# A helical minibinder against a DUF4332 domain

The target is a DUF4332 domain-containing protein from Candidatus Woesearchaeota: MNILKINTLAEAEKAMKEIGVSTEGIEQMKKKAIHKVIKLKGLDIRAANILKQQILSIGGDLACSKKASMLKGNKTDAILMGTLKQYEQLIPKLEKQPYGLQKIKEKLKSILI

The starting binder has 63 residues: GMTRKEVIDKVIELIKNGEEVEAAKLIDKNLPKLTEKDTMFLQLLLMFADQGMTEEDARKFLQ

Predicted structure:
């Protein structure tokens, strides 16, 4: 068993090619090999709630500050956790969501390029 | 299919049992049956139940 250091889609693709994964399999799976941890600052707490529920439903997660659980303000920092495949799946779920999520959707799109 | 009340009750049960992923999936599957307040209430519980948020706390925040 060897832990691979794969940080890019090209590296994931190369590793999969070396063991004989089909072209179709590589296209389906390479985005699952790249995990990104994204810090979100000053997020509306309602946006954080939406993101948490949506990303959990597809296998990622979102961490929020304990202070936000006190519900005394309307902003929180958050850490979004997922693979590029999960972020690809998240984007259409944000298409019509309010509370600044359109800007986050666009930033997620830029990560997938 | 499940009614609106059945969805809400089941999601709350899943959250209380620590089954956050299944709760999140059930909310997502049933979004058309839920009002905006229902959805935000459940999402708030999903986010903070492990930090001691109660149903009462969540409802008061959304009033």
């Amino acid at each position: 068993m060897n832990i691979l250091k794969i940080n890019t889609l090209a590296e994931a693709e190369k590793a999969m090619k070396e063991i004989g994964v089909s072209t179709e399999g590589i296209e389906q799976m390479k985005k699952k090999a790249i995990h990104k941890v994204i810090k979100l600052k000053g997020l509306d707490i309602r946006a954080a709630n939406i993101l948490k529920q949506q990303i959990l439903s597809i296998g990622g997660d979102l961490a929020c500050s304990k202070k936000a659980s006190m519900l005394k303000g309307n902003k929180t920092d958050a850490i979004l956790m997922g693979t590029l495949k999960q972020y690809e799946q998240l984007i259409p779920k944000l298409e019509k969501q309010p509370y600044g999520l359109q800007k986050i959707k666009e930033k997620l799109k830029s990560i997938l390029i | 299919g499940m009614t609106r009340k059945e969805v809400i009750d089941k999601v709350i049960e899943l959250i209380k049992n620590g089954e956050e992923v299944e709760a999140a999936k059930l909310i997502d599957k049933n979004l058309p049956k839920l009002t905006e307040k229902d959805t935000m209430f459940l999402q708030l519980l999903l986010m903070f139940a492990d930090q001691g948020m109660t149903e009462e706390d969540a409802r008061k925040f959304l009033q």

The site centres on a target helix running from I45 to I58, with polar N49, Q53 and Q54 next to hydrophobic L56. Beside it lies the target's stretch from D61 to K72, and K93 sits at one edge. The binder lays helices 2 and 3 against the target helix, while the following loop and helix 4 reach toward target K66 and L71.

All structures and outcomes here are computed, by evaluating modelled interfaces, and none is measured. Each mutant is compared with the parent, the best design up to that point. Substitutions always refer to the binder.

## Around the target's central helix

K25V replaces a helix 2 lysine that rests on target S57. The substitution is predicted to be neutral, and the parent stays. Valine rests on S57 too, so this contact seems to need neither length nor charge.

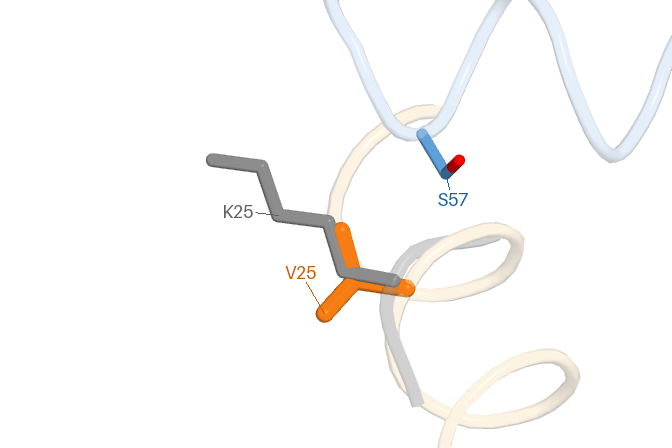
K25V beside target S57, with the old side chain in gray, the new one in orange and target residues in blue. Only one of the repeated predictions is pictured each time, with dashes for its possible hydrogen bonds; only those that persist from model to model count as bonds in the text.

L46I and F61M come together. L46, in helix 3, lies against target Q53 and L56, and F61, in helix 4, against target L71. This mutant is less likely to bind, by the model, and has no reliable placement on the target. Branching near the backbone at 46 or losing the ring at 61 could be responsible.

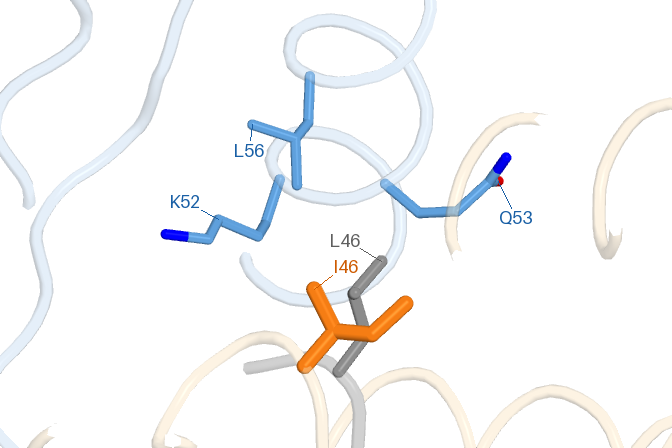
L46I with target K52, Q53 and L56.

I27F puts an aromatic ring where isoleucine in helix 2 touches target Q53. It is predicted to be strongly deleterious. The model cannot settle on a complex, perhaps because the ring is too large for the space beside Q53.

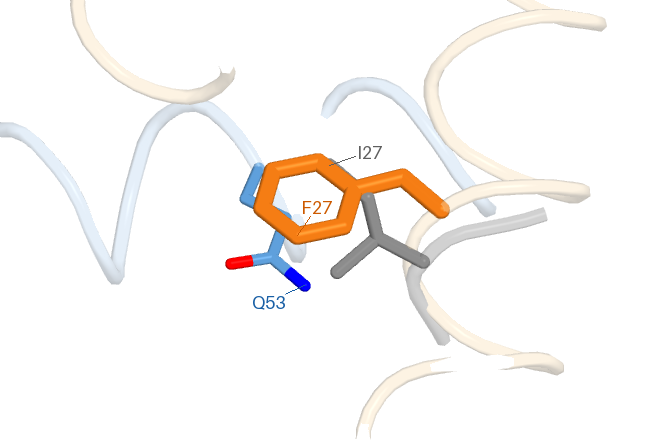
I27F next to target Q53.

E20K and A24M both alter helix 2. E20 only grazes target K52 and L56, whereas A24 nestles against Q53, L56 and S57 and hydrogen-bonds to Q53 through its backbone. By the model, the pair is far less likely to bind, and no dependable structure emerges. Methionine may prop the helices apart, though the charge reversal near K52 could also contribute.

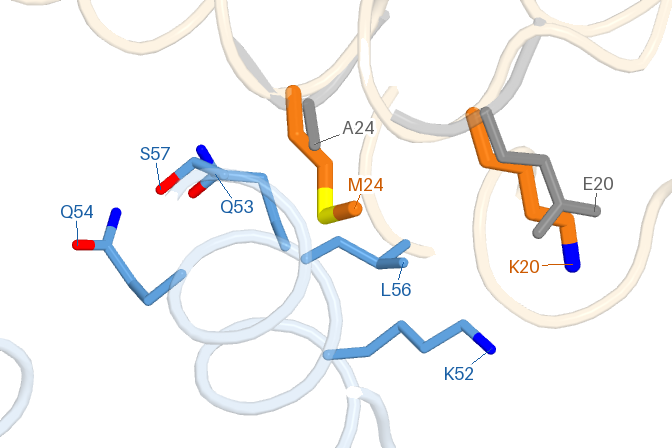
A24M and E20K overlaid on the parent's pose, with target K52, Q53, Q54, L56 and S57.

D28G removes an aspartate that hydrogen-bonds to target Q54 and forms a salt bridge with K93. The change is predicted to be deleterious. Glycine just brushes Q53. Elsewhere binder M47 reaches target I45, and binder G52 and D57 bond to target K66, but these gains apparently do not offset the lost polar anchor. Glycine may also loosen the helix.

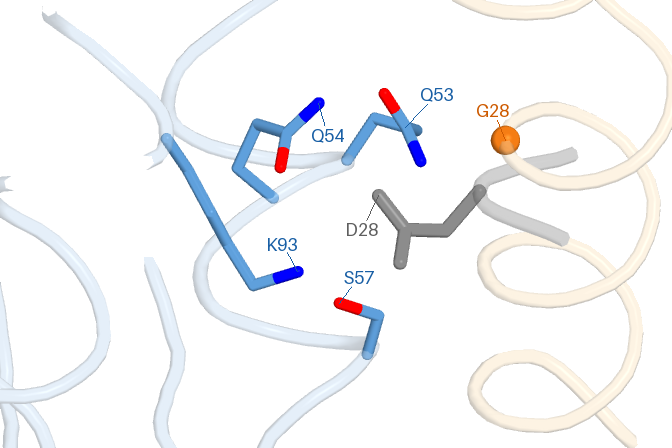
D28G with target Q53, Q54, S57 and K93.

V21Q changes a valine near the start of helix 2 that hardly reaches target L56. This mutant is more likely to bind, by the model, and becomes the parent. Glutamine skims target L56 through G59, while binder E20 now packs against L56 and binder M53 against target K66. A long polar side chain may suit this exposed helix end, although such light contacts explain little by themselves.

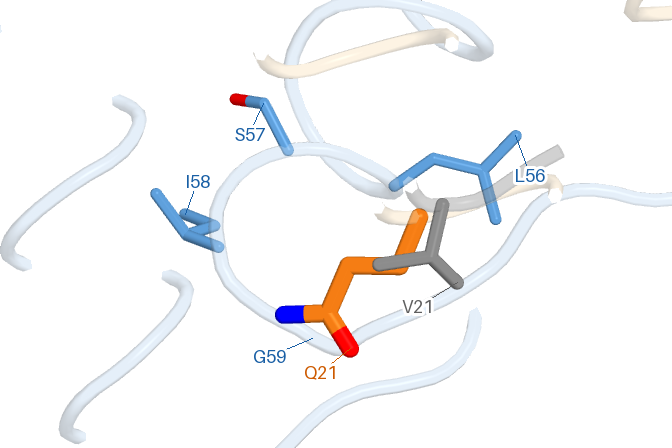
V21Q with target L56, S57, I58 and G59.

E20Q and Q21S revisit that corner, where E20 leans on target L56 near the like-charged D61, and Q21 skims the helix end. Together they are predicted to be strongly deleterious. Q20 keeps the L56 contact and S21 hydrogen-bonds to the L56 backbone, but binder F48 leaves target I45. Removing a repulsion and adding a hydrogen bond both look attractive, so the local contacts do not account for the result.

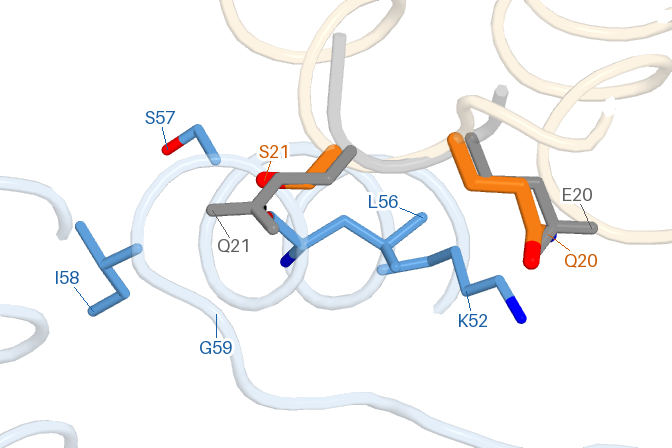
Q21S and E20Q with target K52, L56, S57, I58 and G59.

## Helix 3 and its flanks

M40K and Q51E introduce charges at opposite ends of helix 3. M40 packs against target R46. Q51, in the following loop, lies on target K66 and hydrogen-bonds to the backbone of C64 and K66. The model makes this mutant far less likely to bind. K40 merely grazes target Y99, and E51 keeps K66 but loses C64. Binder D57 gains a salt bridge to K66, while F48 loses target S69. Lysine may be repelled by R46, and glutamate cannot donate a hydrogen bond as glutamine does, so either could be at fault.

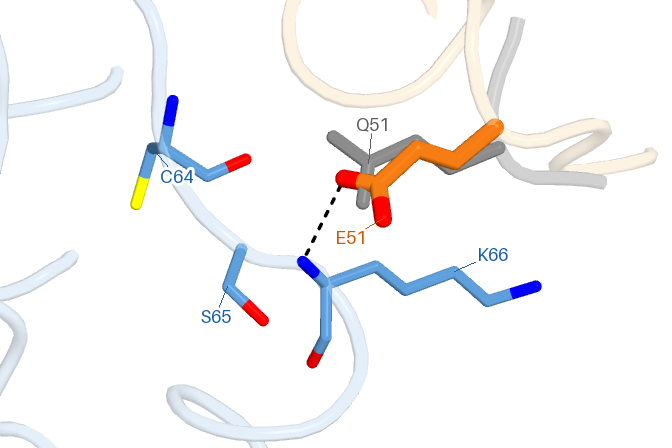
Q51E with target C64, S65 and K66.

Q43Y replaces a helix 3 glutamine lying between target N49 and Q53. The substitution is predicted to be strongly deleterious, leaving no trustworthy model of the complex. A flexible amide suits those amide neighbours, and a rigid ring probably does not fit between them.

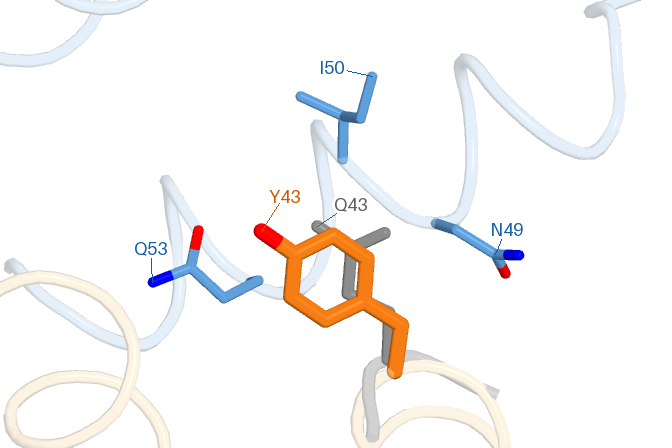
Q43Y with target N49, I50 and Q53.

F61I exchanges the helix 4 ring, which in this parent rests on target M70, for a smaller branched side chain. Binding is less likely, by the model. Isoleucine still touches M70, but binder F48 comes away from target I45. The ring may help hold the neighbouring packing in place.

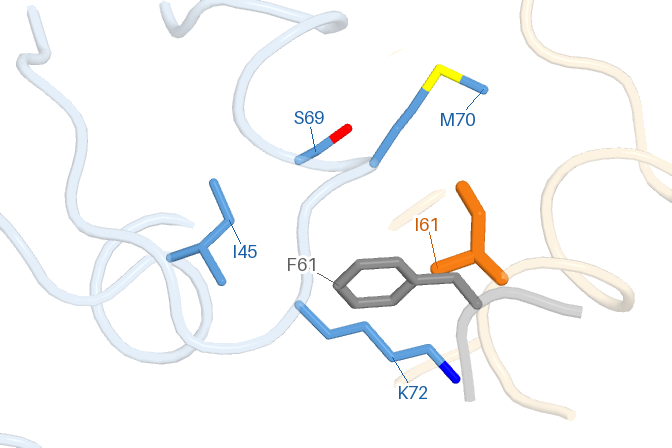
F61I with target I45, S69, M70 and K72.

M47N shortens a helix 3 methionine that spreads across target A48, N49, K52, L62 and C64. It is predicted to be beneficial and is carried forward with Q21. Asparagine gives up most of that packing, keeps K52 and hydrogen-bonds to N49. A well-placed polar partner for N49 seems to be worth more here than broad hydrophobic coverage.

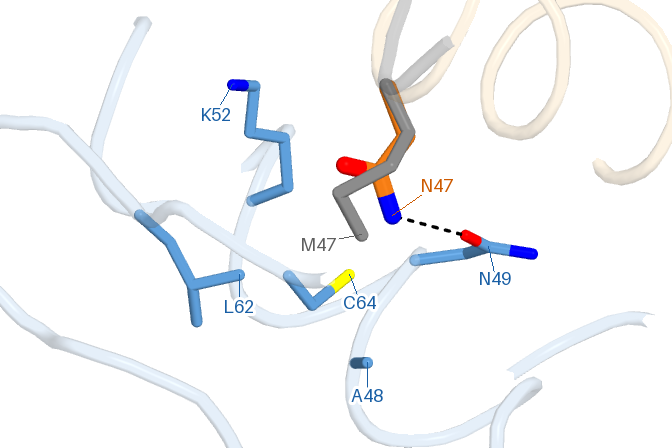
M47N with target A48, N49, K52, L62 and C64.

## The helix 2 face

A24L and D28Y enlarge the alanine tucked against target Q53, L56 and S57 and the aspartate paired with target K93. The mutant is far less likely to bind, by the model, and cannot be positioned with confidence. Crowding at 24 and loss of the acid at 28 are both plausible, in keeping with the earlier substitutions there, but their effects cannot be separated.

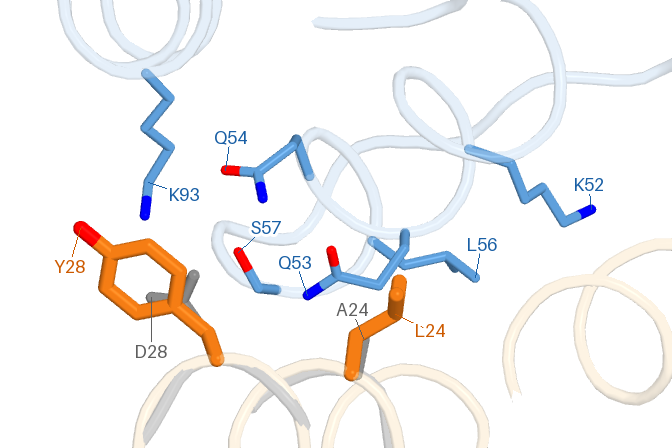
A24L and D28Y overlaid on the parent's pose, with target K52, Q53, Q54, L56, S57 and K93.

## Facing target C64 to K72

F61W offers a larger ring where phenylalanine touches target M70. The effect is predicted to be neutral, so the parent is kept. Tryptophan retains M70 and reaches I45, and binder Q21 gains a hydrogen bond to the target S57 backbone. Set beside F61I, this suggests that the position prefers an aromatic ring, with extra size alone adding little.

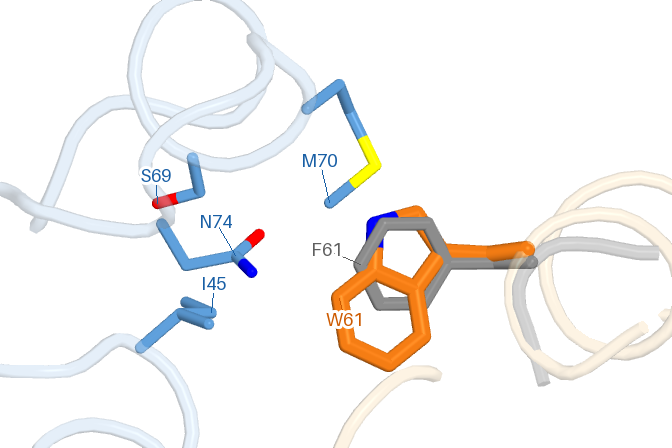
F61W with target I45, S69, M70 and N74.

F48Q puts an amide in place of the helix 3 ring that covers target I45, C64, S65, K66, S69 and M70. This is predicted to be strongly deleterious. Glutamine makes only a hydrogen bond to the S65 backbone. Binder Q51 loses its bond to the K66 backbone, and binder M53 leaves K66 and M70. The ring probably fills a hollow and seats the loop behind it, so the polar swap that suits 47 does not transfer next door.

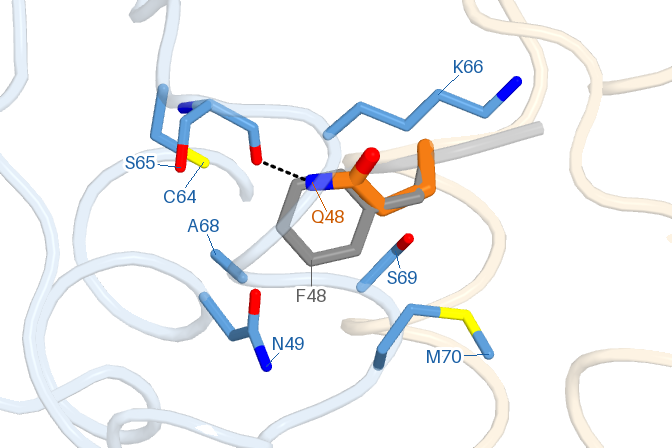
F48Q with target N49, C64, S65, K66, A68, S69 and M70.

L44H is paired with F61W. L44, in helix 3, scarcely touches target N49 and M70, and F61 rests on M70. By the model this mutant is more likely to bind, and both substitutions join the parent. H44 packs against N49 and S69, hydrogen-bonding to N49 and to the S69 backbone. W61 now lies against target R46, L71 and K72, and the backbone of binder L62 bonds to K72. In exchange, F48 loses M70, M53 loses K66, and Q51 loses its bond to the K66 backbone. Since F61W alone is predicted to be neutral, the gain likely comes from histidine bridging two parts of the site, by itself or in concert with tryptophan.

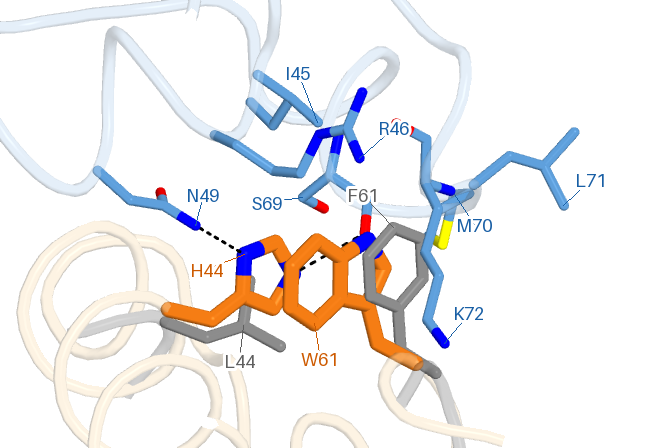
F61W and L44H with target I45, R46, N49, S69, M70, L71 and K72.

F48I tries an aliphatic side chain where the ring now contacts target I45, C64, K66 and S69. It is predicted to be deleterious. Isoleucine only brushes S69. Binder M53 regains K66 and W61 reaches I45, but binder D50 comes close to the like-charged target D61. Taken with F48Q, this suggests that the ring's size and flat shape matter as well as its hydrophobicity.

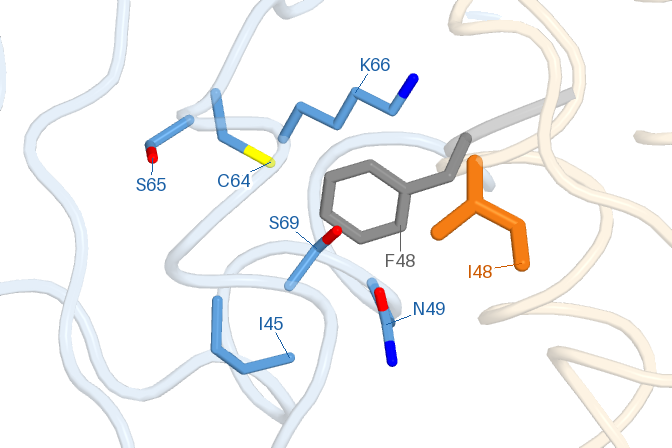
F48I with target I45, N49, C64, S65, K66 and S69.

L46I returns, this time with L62Y. L46 lies against target Q53 and L56, and binder L62 hydrogen-bonds to target K72 through its backbone. The combination is less likely to bind, by the model. I46 keeps L56 but loses Q53, and Y62 barely reaches K72, although M40 picks up target R46 and W61 target I45. Isoleucine may fit less well than leucine, but it never appears alone, so the cause remains open.

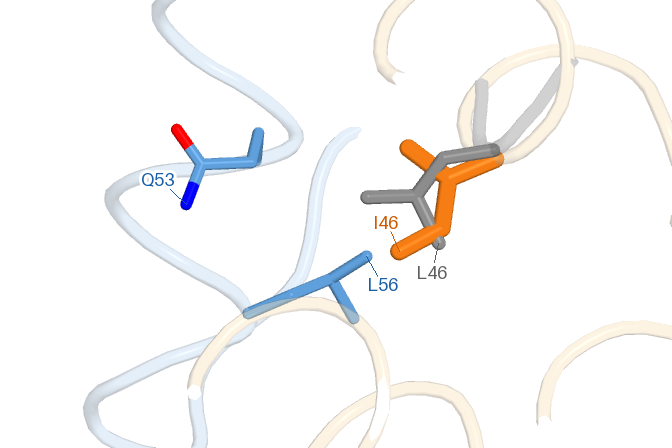
L46I with target Q53 and L56.

## The rim of the site

M40E places an acid where methionine now only grazes target R46. The substitution is predicted to be neutral and is not kept. Glutamate brushes target K72 and Y99 without forming a salt bridge, and binder D28 loses its hydrogen bond to Q54. In this parent the position seems too peripheral to exploit the nearby positive charges.

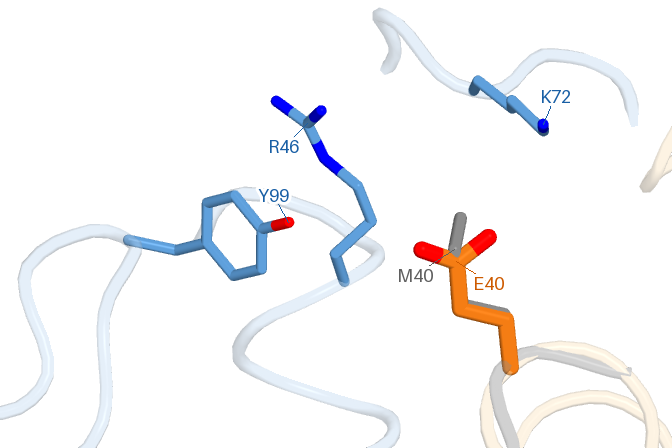
M40E with target R46, K72 and Y99.

L31K changes a helix 2 leucine with no consistent target contact. The mutant is about as likely to bind, by the model, and the parent stands. Lysine lightly touches target Q97, and binder W61 gains a hydrogen bond to the target L71 backbone. Position 31 probably lies too far out to matter much.

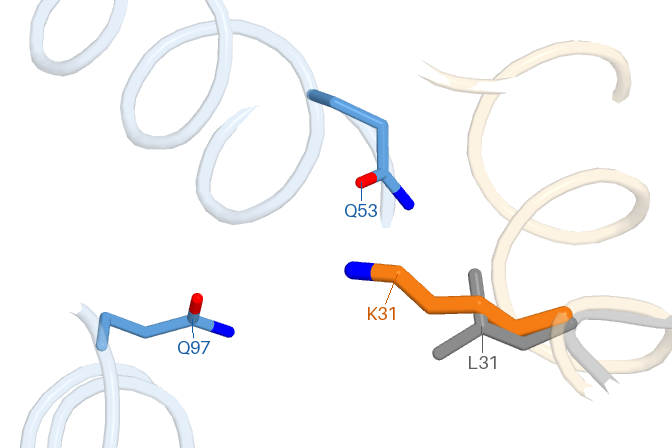
L31K with target Q53 and Q97.

## The assembled interface

The best design carries V21Q, L44H, M47N and F61W. By the model it is far more likely to bind than the starting binder, and its interface is predicted with confidence.

Its sequence is: GMTRKEVIDKVIELIKNGEEQEAAKLIDKNLPKLTEKDTMFLQHLLNFADQGMTEEDARKWLQ

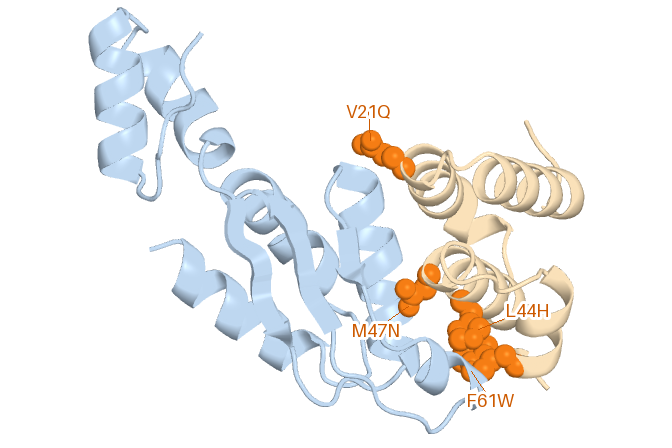
The whole final complex, with the target in pale blue, the binder in pale orange and side chains that differ from the start as orange spheres.

The predictions favor a close fit around target Q53 and L56, made by a small residue at binder position 24, aliphatic I27 and L46, and an acid at 28 that reaches target Q54 and K93. Around target N49 they favor polar side chains of modest size: Q43, H44 and N47. Binder F48 supplies a flat hydrophobic surface against target I45, C64, K66 and S69, and Q51 ties the loop to the target backbone nearby. At the edges, the model prefers glutamine at 21 and an aromatic ring at 61, while 25, 31 and 40 each tolerate the single substitution tried there.

The predictions argue against rings at 27 or 43, removing the acid at 28, and giving up the ring at 48 or 61. Bulk at 24 also looks risky, though it is only tested alongside other changes. Overall, the model favors a binder that keeps its snug packing and aromatic anchor while offering hydrogen-bond partners to the polar middle of the site.